The target is a bacterial transcriptional regulator of the AfsR/SARP family, possibly a single domain of it, and the starting design is a 125-residue nanobody.

Target: MGRPVGFFERERYRQLRLHALEDMCARRRDQSRYADALRLGLLAVQSEPLRETAHRQVMQVHLAEGNAGEALRQYDGFRRLLQAELGLPPSSAMRSLVDDVRHSGP

Starting design: QVQLVESGGGSVQAGGSLRLSCAASGNTSRIRAMGWFRQGPGKEREGVASILTLFGYTYYTDSVKGRFTISQDNAKNTIYLQMNSLKPEDTAMYFCAGSRRLRILNSADEEIEYWGRGTQVTVSS

Predicted structure:
């Protein structure tokens, strides 16, 4: 009895697309093209709203642009979404990023 | 169990302004996106503007960029559409839409769970 081959191939393409969006977001951020980077990061977020790495990319765009408040708003939106959907907190890596932002003042 | 109620429609001369409001009530805690659609005479319903409510990001269809502004008041569960420099082509029934999916609302499809009854905007030349 054969299994549908298309399910695993479609999931693999979906994962490749998500990685590509995140990579392109990071490249635009490194070029200081923040509007383009944000657009690509938000495409990844909308494709998989619970994907932490997509939200981290968006946060890093905001931080690179000097908008710490926007980065923290992104984190809080993700934290609330993750809690509502899965009852889980963000990873320790994500919380550490936020802690660095909050304590980077004088 | 979510109700969307639009207000602020009316008649205005070309070049004028109107502000639409959409108040959400009921079980609104899971709404992730809201937006405005419009349907002109003999036309299909089209996306106009949308907002991701938890994050604040916005979208506009090209024909309204620079003229329309979507905004939200989270304390009142309300979104607004400020419409400036109105044109006769903007004449339509305007509908508020809402979704539990985190997705910019740019096309009318089955993913949009909640619709208001609409408010008429008429722009005369």
């Amino acid at each position: 009895m054969g299994r549908p081959v298309g399910f695993f191939e479609r999931e693999r393409y979906r994962q490749l697309r998500l990685h590509a969006l995140e990579d392109m977001c990071a490249r635009r951020r490194d070029q200081s093209r923040y509007a383009d980077a944000l657009r690509l990061g938000l495409l990844a977020v909308q494709s998989e709203p619970l994907r932490e790495t997509a939200h981290r990319q968006v946060m890093q765009v905001h931080l690179a642009e000097g908008n710490a408040g926007e980065a923290l708003r992104q984190y809080d939106g993700f934290r609330r979404l993750l809690q509502a959907e899965l009852g889980l907190p963000p990873s320790s890596a994500m919380r550490s990023l936020v802690d660095d932002v909050r304590h980077s003042g004088p | 169990q979510v109700q969307l109620v639009e207000s602020g429609g009316g008649s205005v001369q070309a070049g004028g302004s109107l502000r639409l409001s959409c108040a959400a009530s009921g079980n609104t805690s899971r709404i992730r996106a809201m937006g405005w659609f419009r349907q002109g005479p003999g036309k299909e319903r089209e996306g106009v503007a949308s907002i991701l409510t938890l994050f604040g990001y916005t979208y506009y269809t090209d024909s309204v960029k620079g003229r329309f502004t979507i905004s939200q008041d989270n304390a009142k569960n309300t979104i607004y559409l400020q419409m400036n420099s109105l044109k006769p082509e903007d004449t339509a029934m305007y509908f508020c839409a809402g979704s539990r999916r985190l997705r910019i609302l740019n096309s009318a499809d089955e993913e949009i769970e909640y619709w208001g009854r609409g408010t008429q905007v008429t722009v005369s030349s």

Residues are numbered sequentially along each chain, without an antibody scheme. Every structure and every change in binding described here comes from a computational model, and none has been measured.

The nanobody sits against a mostly helical surface. In CDR1, R30 and R32 form salt bridges with the target's E85, and R32 also rests on L81. In CDR2, L54 touches the target's L81, F55 lies against its H55, Q74, G77 and F78, and Y57 packs on its L38, L42, H62 and Q74, hydrogen-bonding to the last two. In CDR3, L102 meets P49 in a target loop, and the backbone of I104 hydrogen-bonds to the target's Q46.

## Step 1: I104->T

Threonine replaces a CDR3 isoleucine that holds the target's Q46 only through its backbone. Predicted affinity rises, and this becomes the current lead. T104 keeps the backbone bond and adds a side-chain hydrogen bond to Q46, which the binder's L52 and Y59 now also reach. A small hydroxyl plausibly suits the glutamine amide better than a hydrocarbon does.

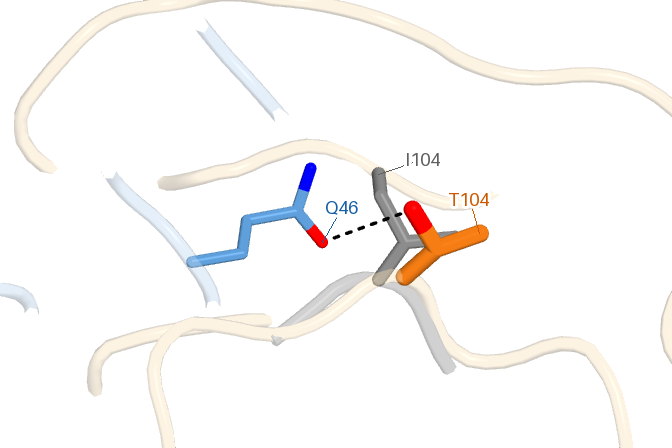
I104->T beside the target's Q46, with the old side chain gray, the new one orange and target residues blue. Each close-up shows one of several predicted models, with close polar atoms joined by dashes; only those that persist from model to model count as bonds in the text.

## Step 2: L52->V

L52 in CDR2 packs against the target's Q46, and the mutation shortens it by a carbon. Predicted binding is much weaker, so leucine stays. The model no longer places the nanobody reliably. One small contact hardly explains that, though valine, which branches next to the backbone, may support the CDR2 loop less well.

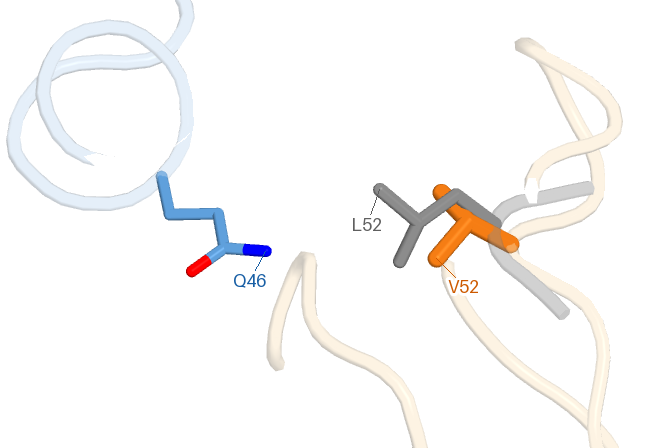
L52->V with the target's Q46.

## Step 3: N106->D

This mutation puts a negative charge on a CDR3 position with no lasting hold on the target. The prediction is essentially unchanged, and the current lead stands. Aspartate finds no partner either, presumably because the position lies outside the interface.

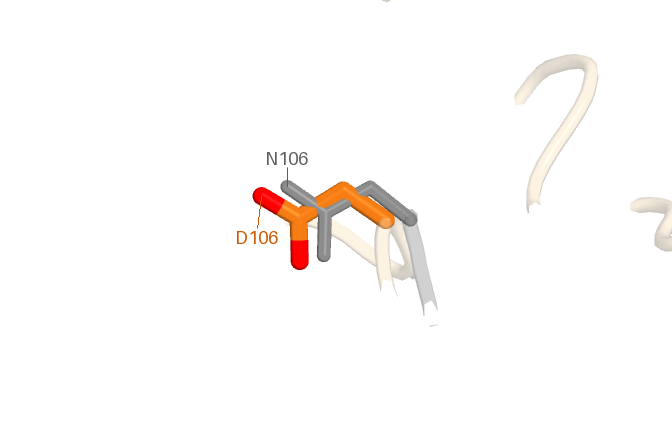
N106->D, with no target residue near enough to draw.

## Step 4: R32->Y

R32 in CDR1 rests on the target's L81 and pairs with its E85. With tyrosine there, the design comes out ahead in the prediction and becomes the current lead. Y32 packs on both residues and hydrogen-bonds to E85, although the binder's R30 loses a hydrogen bond to the target's A84 backbone. The ring probably covers this patch better, while R30 still supplies a counter-charge for the glutamate.

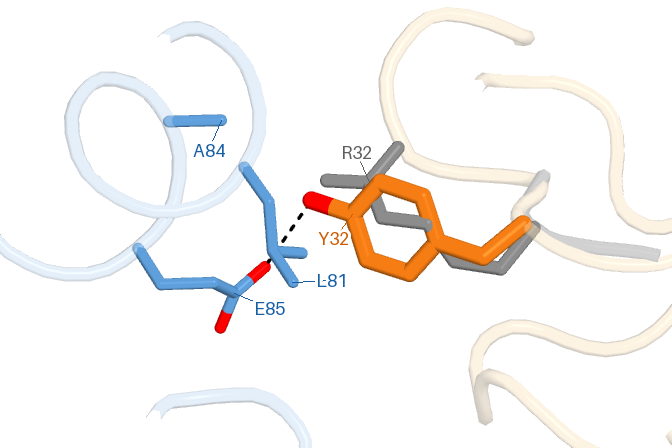
R32->Y with the target's L81, A84 and E85.

## Step 5: F55->Y

The binder's F55 lies against the target's H55, Q74, G77 and F78, with a backbone hydrogen bond to R73. Adding a hydroxyl to its ring makes predicted affinity fall, and phenylalanine is retained. Y55 gains a hydrogen bond to the target's H55 but loses F78 and R73. The new bond may not repay the cost of fitting a polar group at the ring's tip.

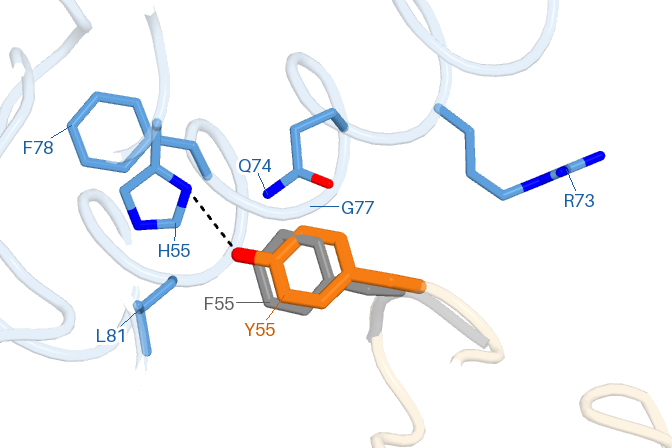
F55->Y among the target's H55, R73, Q74, G77, F78 and L81.

## Step 6: E110->D

E110 in CDR3 makes no persistent contact with the target, and aspartate keeps its charge on a shorter side chain. The two designs are level in the prediction, so the mutation is not adopted. D110 also stays clear of the target, which likely explains the indifference.

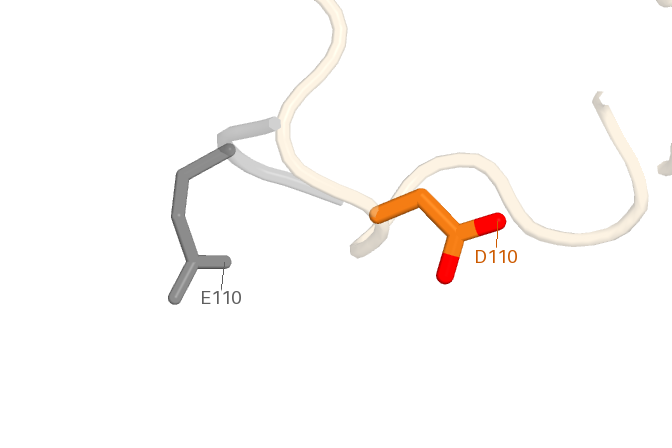
E110->D, with the old binder laid onto the new pose and no target residue within drawing range.

## Step 7: N106->D

Aspartate is tried again at the binder's N106, still out of steady contact, now in a design carrying Y32. Predicted binding holds about where it was, and asparagine remains. As before, the acid finds nothing on the target to engage.

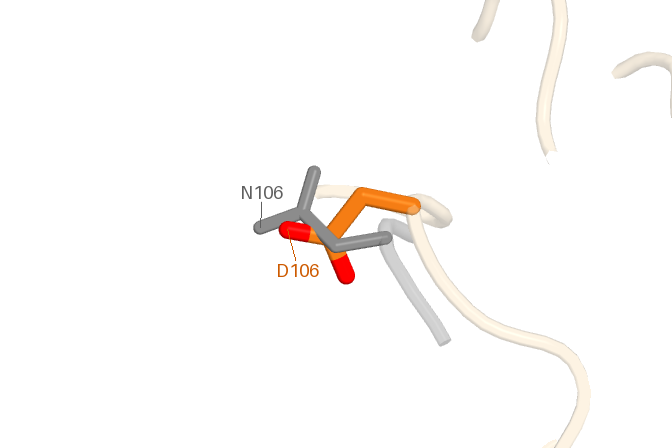
N106->D, without any target residue close enough to show.

## Step 8: Y32->L

Leucine replaces the CDR1 tyrosine that packs on the target's L81 and E85 and hydrogen-bonds to the latter. The variant comes out behind in the prediction and is dropped. L32 keeps only the L81 contact. This suggests that the position does best when it serves both the greasy leucine and the acid beside it.

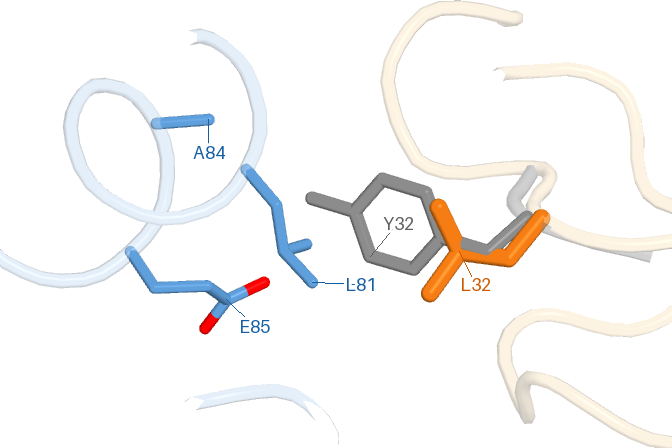
Y32->L with the target's L81, A84 and E85.

## Step 9: L54->V, F55->H, Y57->H, R103->Q

In CDR2, L54 touches the target's L81, F55 covers the patch around G77, and Y57 spans L38, L42, H62 and Q74. R103 in CDR3 only grazes the target's Q46. With all four replaced, predicted affinity falls sharply, and the current lead is kept. No convincing docked arrangement emerges. Trading two large rings for smaller, more polar histidines is a likely cause, but the mutations cannot be separated.

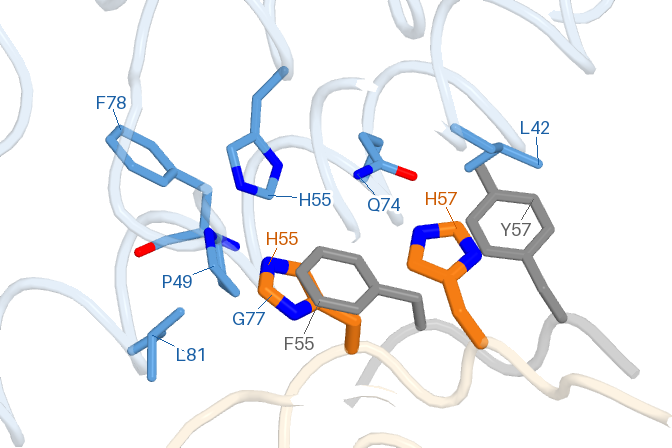
F55->H and Y57->H with the target's L42, P49, H55, Q74, G77, F78 and L81.

## Step 10: R30->Q, Y32->R, L52->I, F55->L

These mutations alter both CDR1 residues that hold the target's E85, along with L52 on its Q46 and F55 on the surface around G77. The design lands far behind in the prediction, and none of them is carried forward. Its position on the target becomes uncertain. Disturbing several footholds at once may be too much, though no single mutation can be blamed.

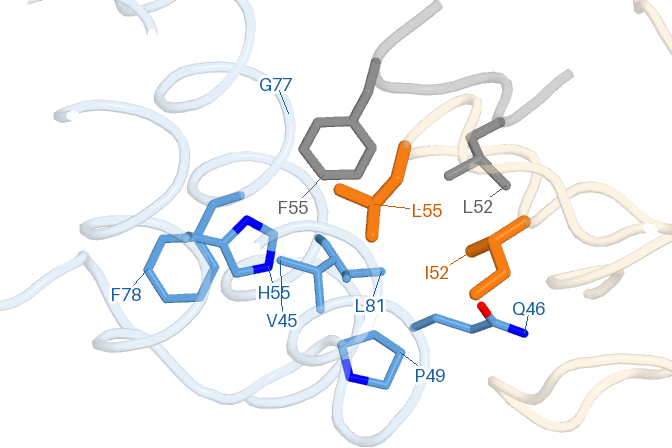
F55->L and L52->I with the target's V45, Q46, P49, H55, G77, F78 and L81.

## Step 11: L102->W

L102 in CDR3 packs on the target's P49, and tryptophan offers a much larger hydrophobic surface. Predicted binding is far weaker, so the leucine is kept. The model cannot settle on a complex. Perhaps the rigid indole is too bulky for the space beside the proline.

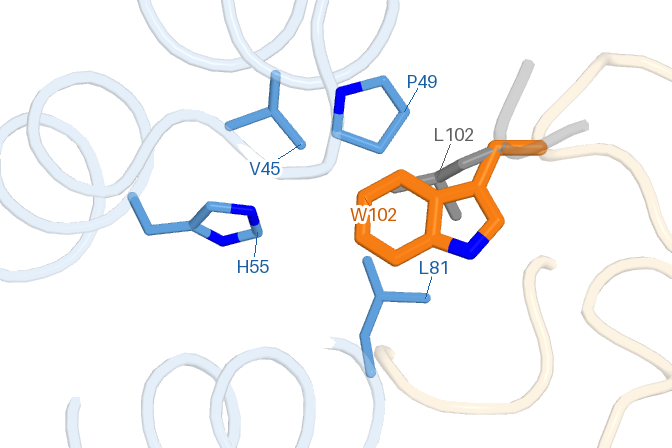
L102->W with the target's V45, P49, H55 and L81.

## Step 12: F55->W, R103->S, T104->I, E110->D

The binder's F55 covers the target's H55, Q74, G77 and F78 and bonds through its backbone to R73. In CDR3, R103 brushes the target's Q46, T104 hydrogen-bonds to it, and E110 has no steady partner. Together the mutations raise predicted affinity, giving a new current lead.

W55 keeps the target's H55, Q74 and G77 and hydrogen-bonds to the Q74 backbone, giving up F78 and R73. S103 packs on the target's Q46, while I104 and D110 make no lasting contact. The neighbours adjust too: the binder's L54 reaches G77, L102 reaches V45, Y59 trades its hydrogen bond to Q46 for packing, and L52 draws away from Q46.

An indole may suit the flat helix surface that a glycine leaves open, and serine may let CDR3 settle closer. Neither is isolated here, and E110->D was neutral alone.

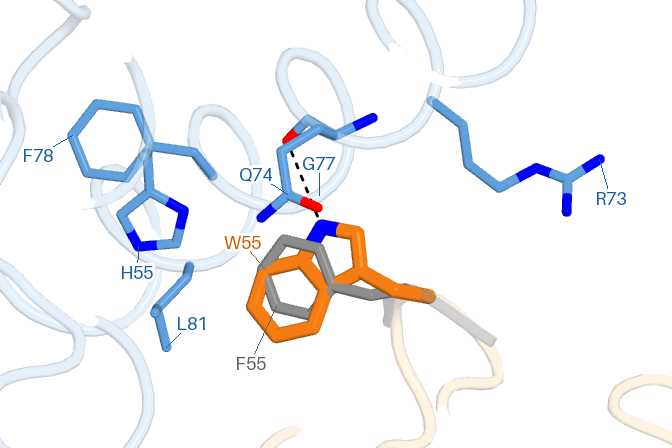
F55->W among the target's H55, R73, Q74, G77, F78 and L81.

## Step 13: W55->F, R100->K, L102->F, S103->L

The binder's W55 lies over the target's G77, and R100 now forms a salt bridge with E85. L102 packs on the target's V45, Q46 and P49, with a backbone bond to Q46, which S103 also touches. Predicted binding is weaker with these four replaced, and the current lead stands.

F55 recovers its earlier contacts and F102 extends to the target's L81, but K100 and L103 are disengaged. The binder's L54 also leaves G77, and Y59 leaves Q46. The looser fit around Q46 may contribute, although the cause cannot be assigned to one mutation.

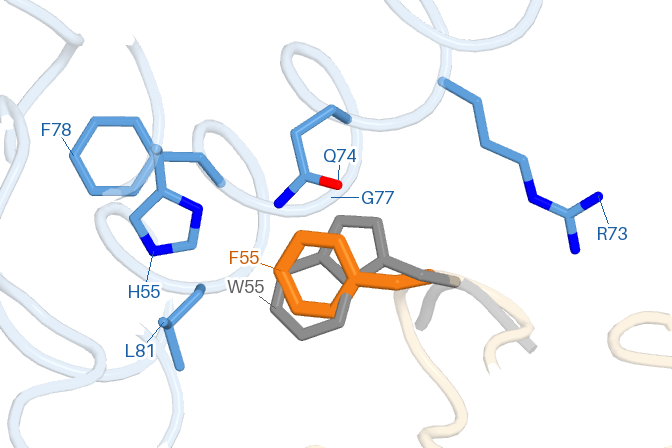
W55->F among the target's H55, R73, Q74, G77, F78 and L81.

## Step 14: Y59->L

Y59 in CDR2 packs against the target's Q46. Putting leucine there lowers predicted affinity, so tyrosine stays. L59 has no stable contact, and the binder's S103 lets go of Q46 as well. The longer aromatic side chain seems to help hold the glutamine between CDR2 and CDR3.

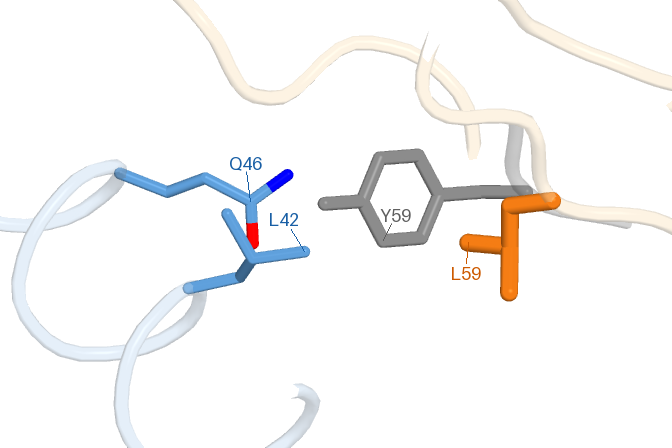
Y59->L with the target's L42 and Q46.

## Step 15: L102->N

Asparagine is close in size to the CDR3 leucine that sits on the target's V45, Q46 and P49, but it is polar. The design comes out well behind in the prediction and is discarded. No dependable binding mode is found. Valine and proline side chains offer an amide nothing to bond with, so, taken with the tryptophan result, the site appears to favor a hydrophobe of moderate size.

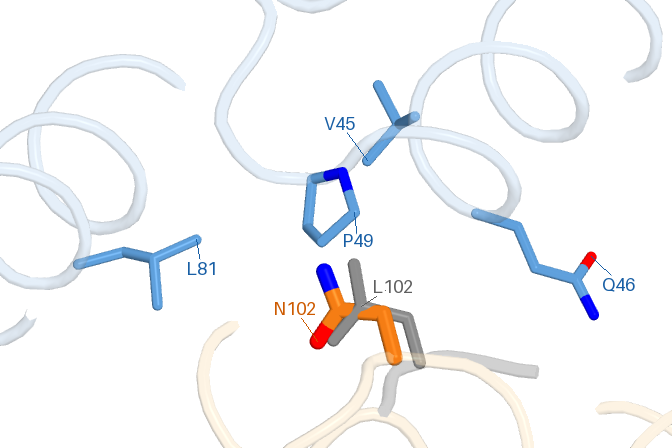
L102->N with the target's V45, Q46, P49 and L81.

## Step 16: R100->G

Glycine removes the CDR3 side chain that forms a salt bridge with the target's E85. Predicted affinity barely moves, and the current lead keeps its arginine. The bridge is gone, as is the contact between the binder's L54 and the target's L81. With R30 and Y32 already attending to E85, a further partner may add little.

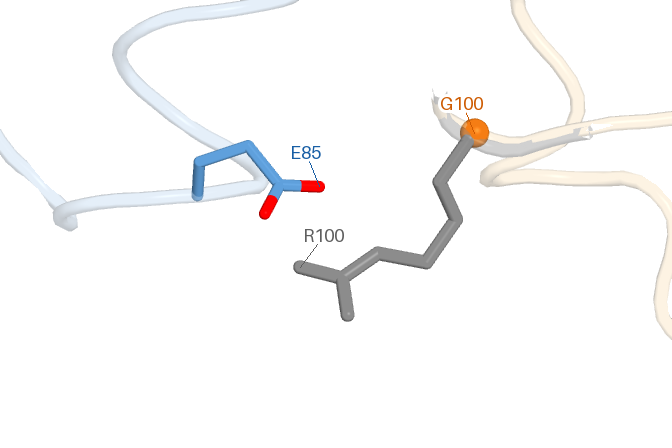
R100->G with the target's E85.

## Step 17: L52->I, Y57->A, Y59->H, L102->Q

The binder's L52 now only skims the target's Q46, Y59 packs on it, Y57 spans the site from L38 to Q74, and L102 covers V45 and P49. Changing them together makes predicted binding much weaker, and the set is rejected. The model offers no trustworthy placement. A polar amide at binder position 102 echoes step 15, but stripping away the Y57 ring could matter as much.

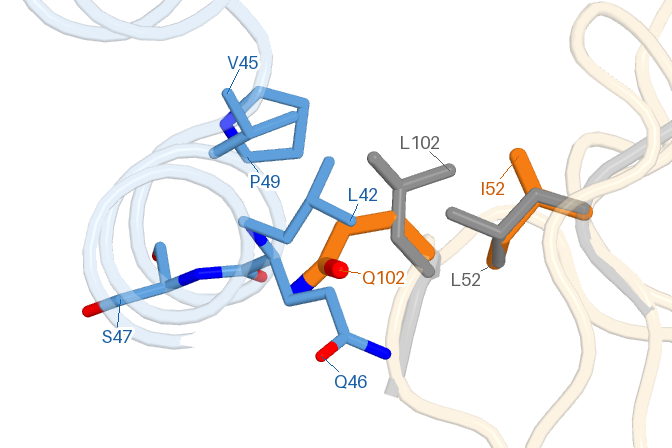
L102->Q and L52->I, laid onto the earlier design's pose, with the target's L42, V45, Q46, S47 and P49.

## Step 18: L54->I, Y59->V, R100->S, S103->L

L54 rests on the target's G77 and L81, R100 pairs with its E85, and Y59 and S103 flank its Q46. Predicted affinity drops steeply, leaving the current lead in place. The docking is too uncertain to read contacts from. Since R100 was dispensable alone, suspicion falls on the other three mutations, which may disturb packing at both L81 and Q46.

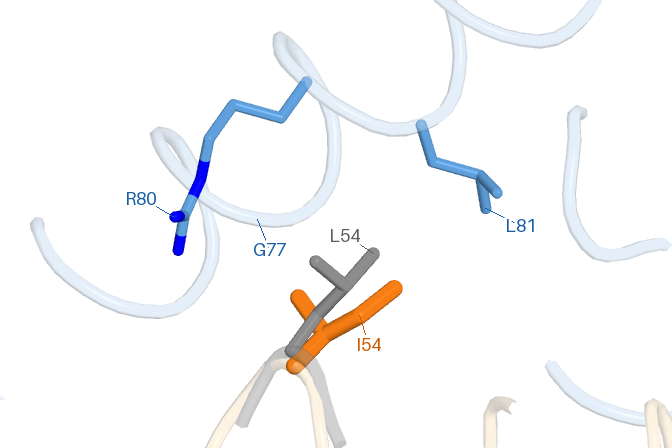
L54->I with the target's G77, R80 and L81.

## Step 19: Y57->L

Y57 in CDR2 packs on the target's L38, L42 and Q74 and hydrogen-bonds to H62 and Q74. With leucine, the design falls far behind in the prediction, so tyrosine is kept. L57 touches only the target's L42, and the binder's S103 slips off Q46. The site seems to need both a ring for the leucines and a hydroxyl for the polar residues beyond them.

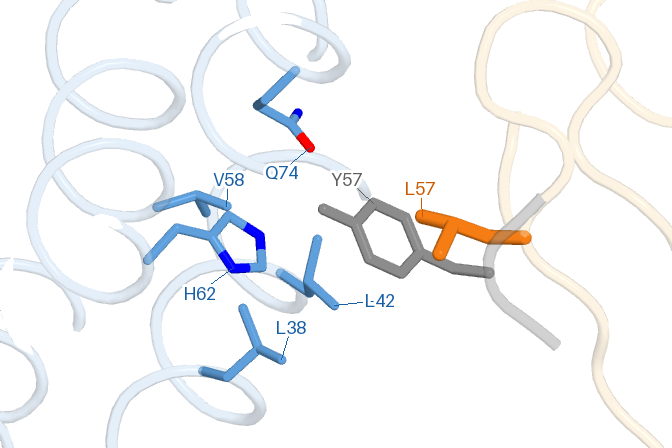
Y57->L with the target's L38, L42, V58, H62 and Q74.

## What the target wants

The best design overall comes from step 12. It carries R32->Y, F55->W, R103->S and E110->D, with position 104 back at isoleucine. Its predicted binding is much stronger than the starting design's, and its interface is modelled with confidence.

Final design: QVQLVESGGGSVQAGGSLRLSCAASGNTSRIYAMGWFRQGPGKEREGVASILTLWGYTYYTDSVKGRFTISQDNAKNTIYLQMNSLKPEDTAMYFCAGSRRLSILNSADDEIEYWGRGTQVTVSS

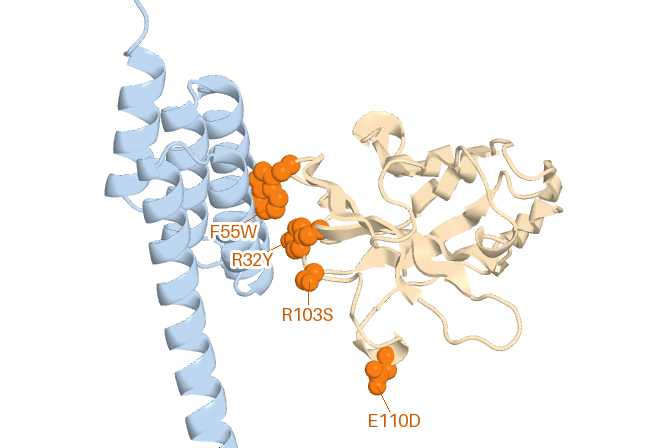
The final complex, with the target pale blue, the binder pale orange and the side chains that differ from the start as orange spheres.

The predictions favor an interface built on aromatic side chains that both pack and hydrogen-bond. Binder position 57 wants tyrosine across the target's L38, L42, H62 and Q74, and position 32 wants tyrosine over L81 and E85, with R30 alongside. Binder position 55 favors a large ring over G77. Tryptophan serves in the best design, though it was never tested alone, and tyrosine does worse than phenylalanine.

Around the target's V45, Q46 and P49, the model prefers leucine at binder position 102 and tyrosine at 59, with a small serine at 103 in the best combination. The binder's L52 is worth keeping, as is L54 on weaker evidence. Its R100 salt bridge looks optional, and positions 106 and 110 tolerate the conservative changes tried.

The changes the predictions warn against are leucine in place of the interface tyrosines, valine at binder position 52, and either a very bulky or a polar side chain at 102.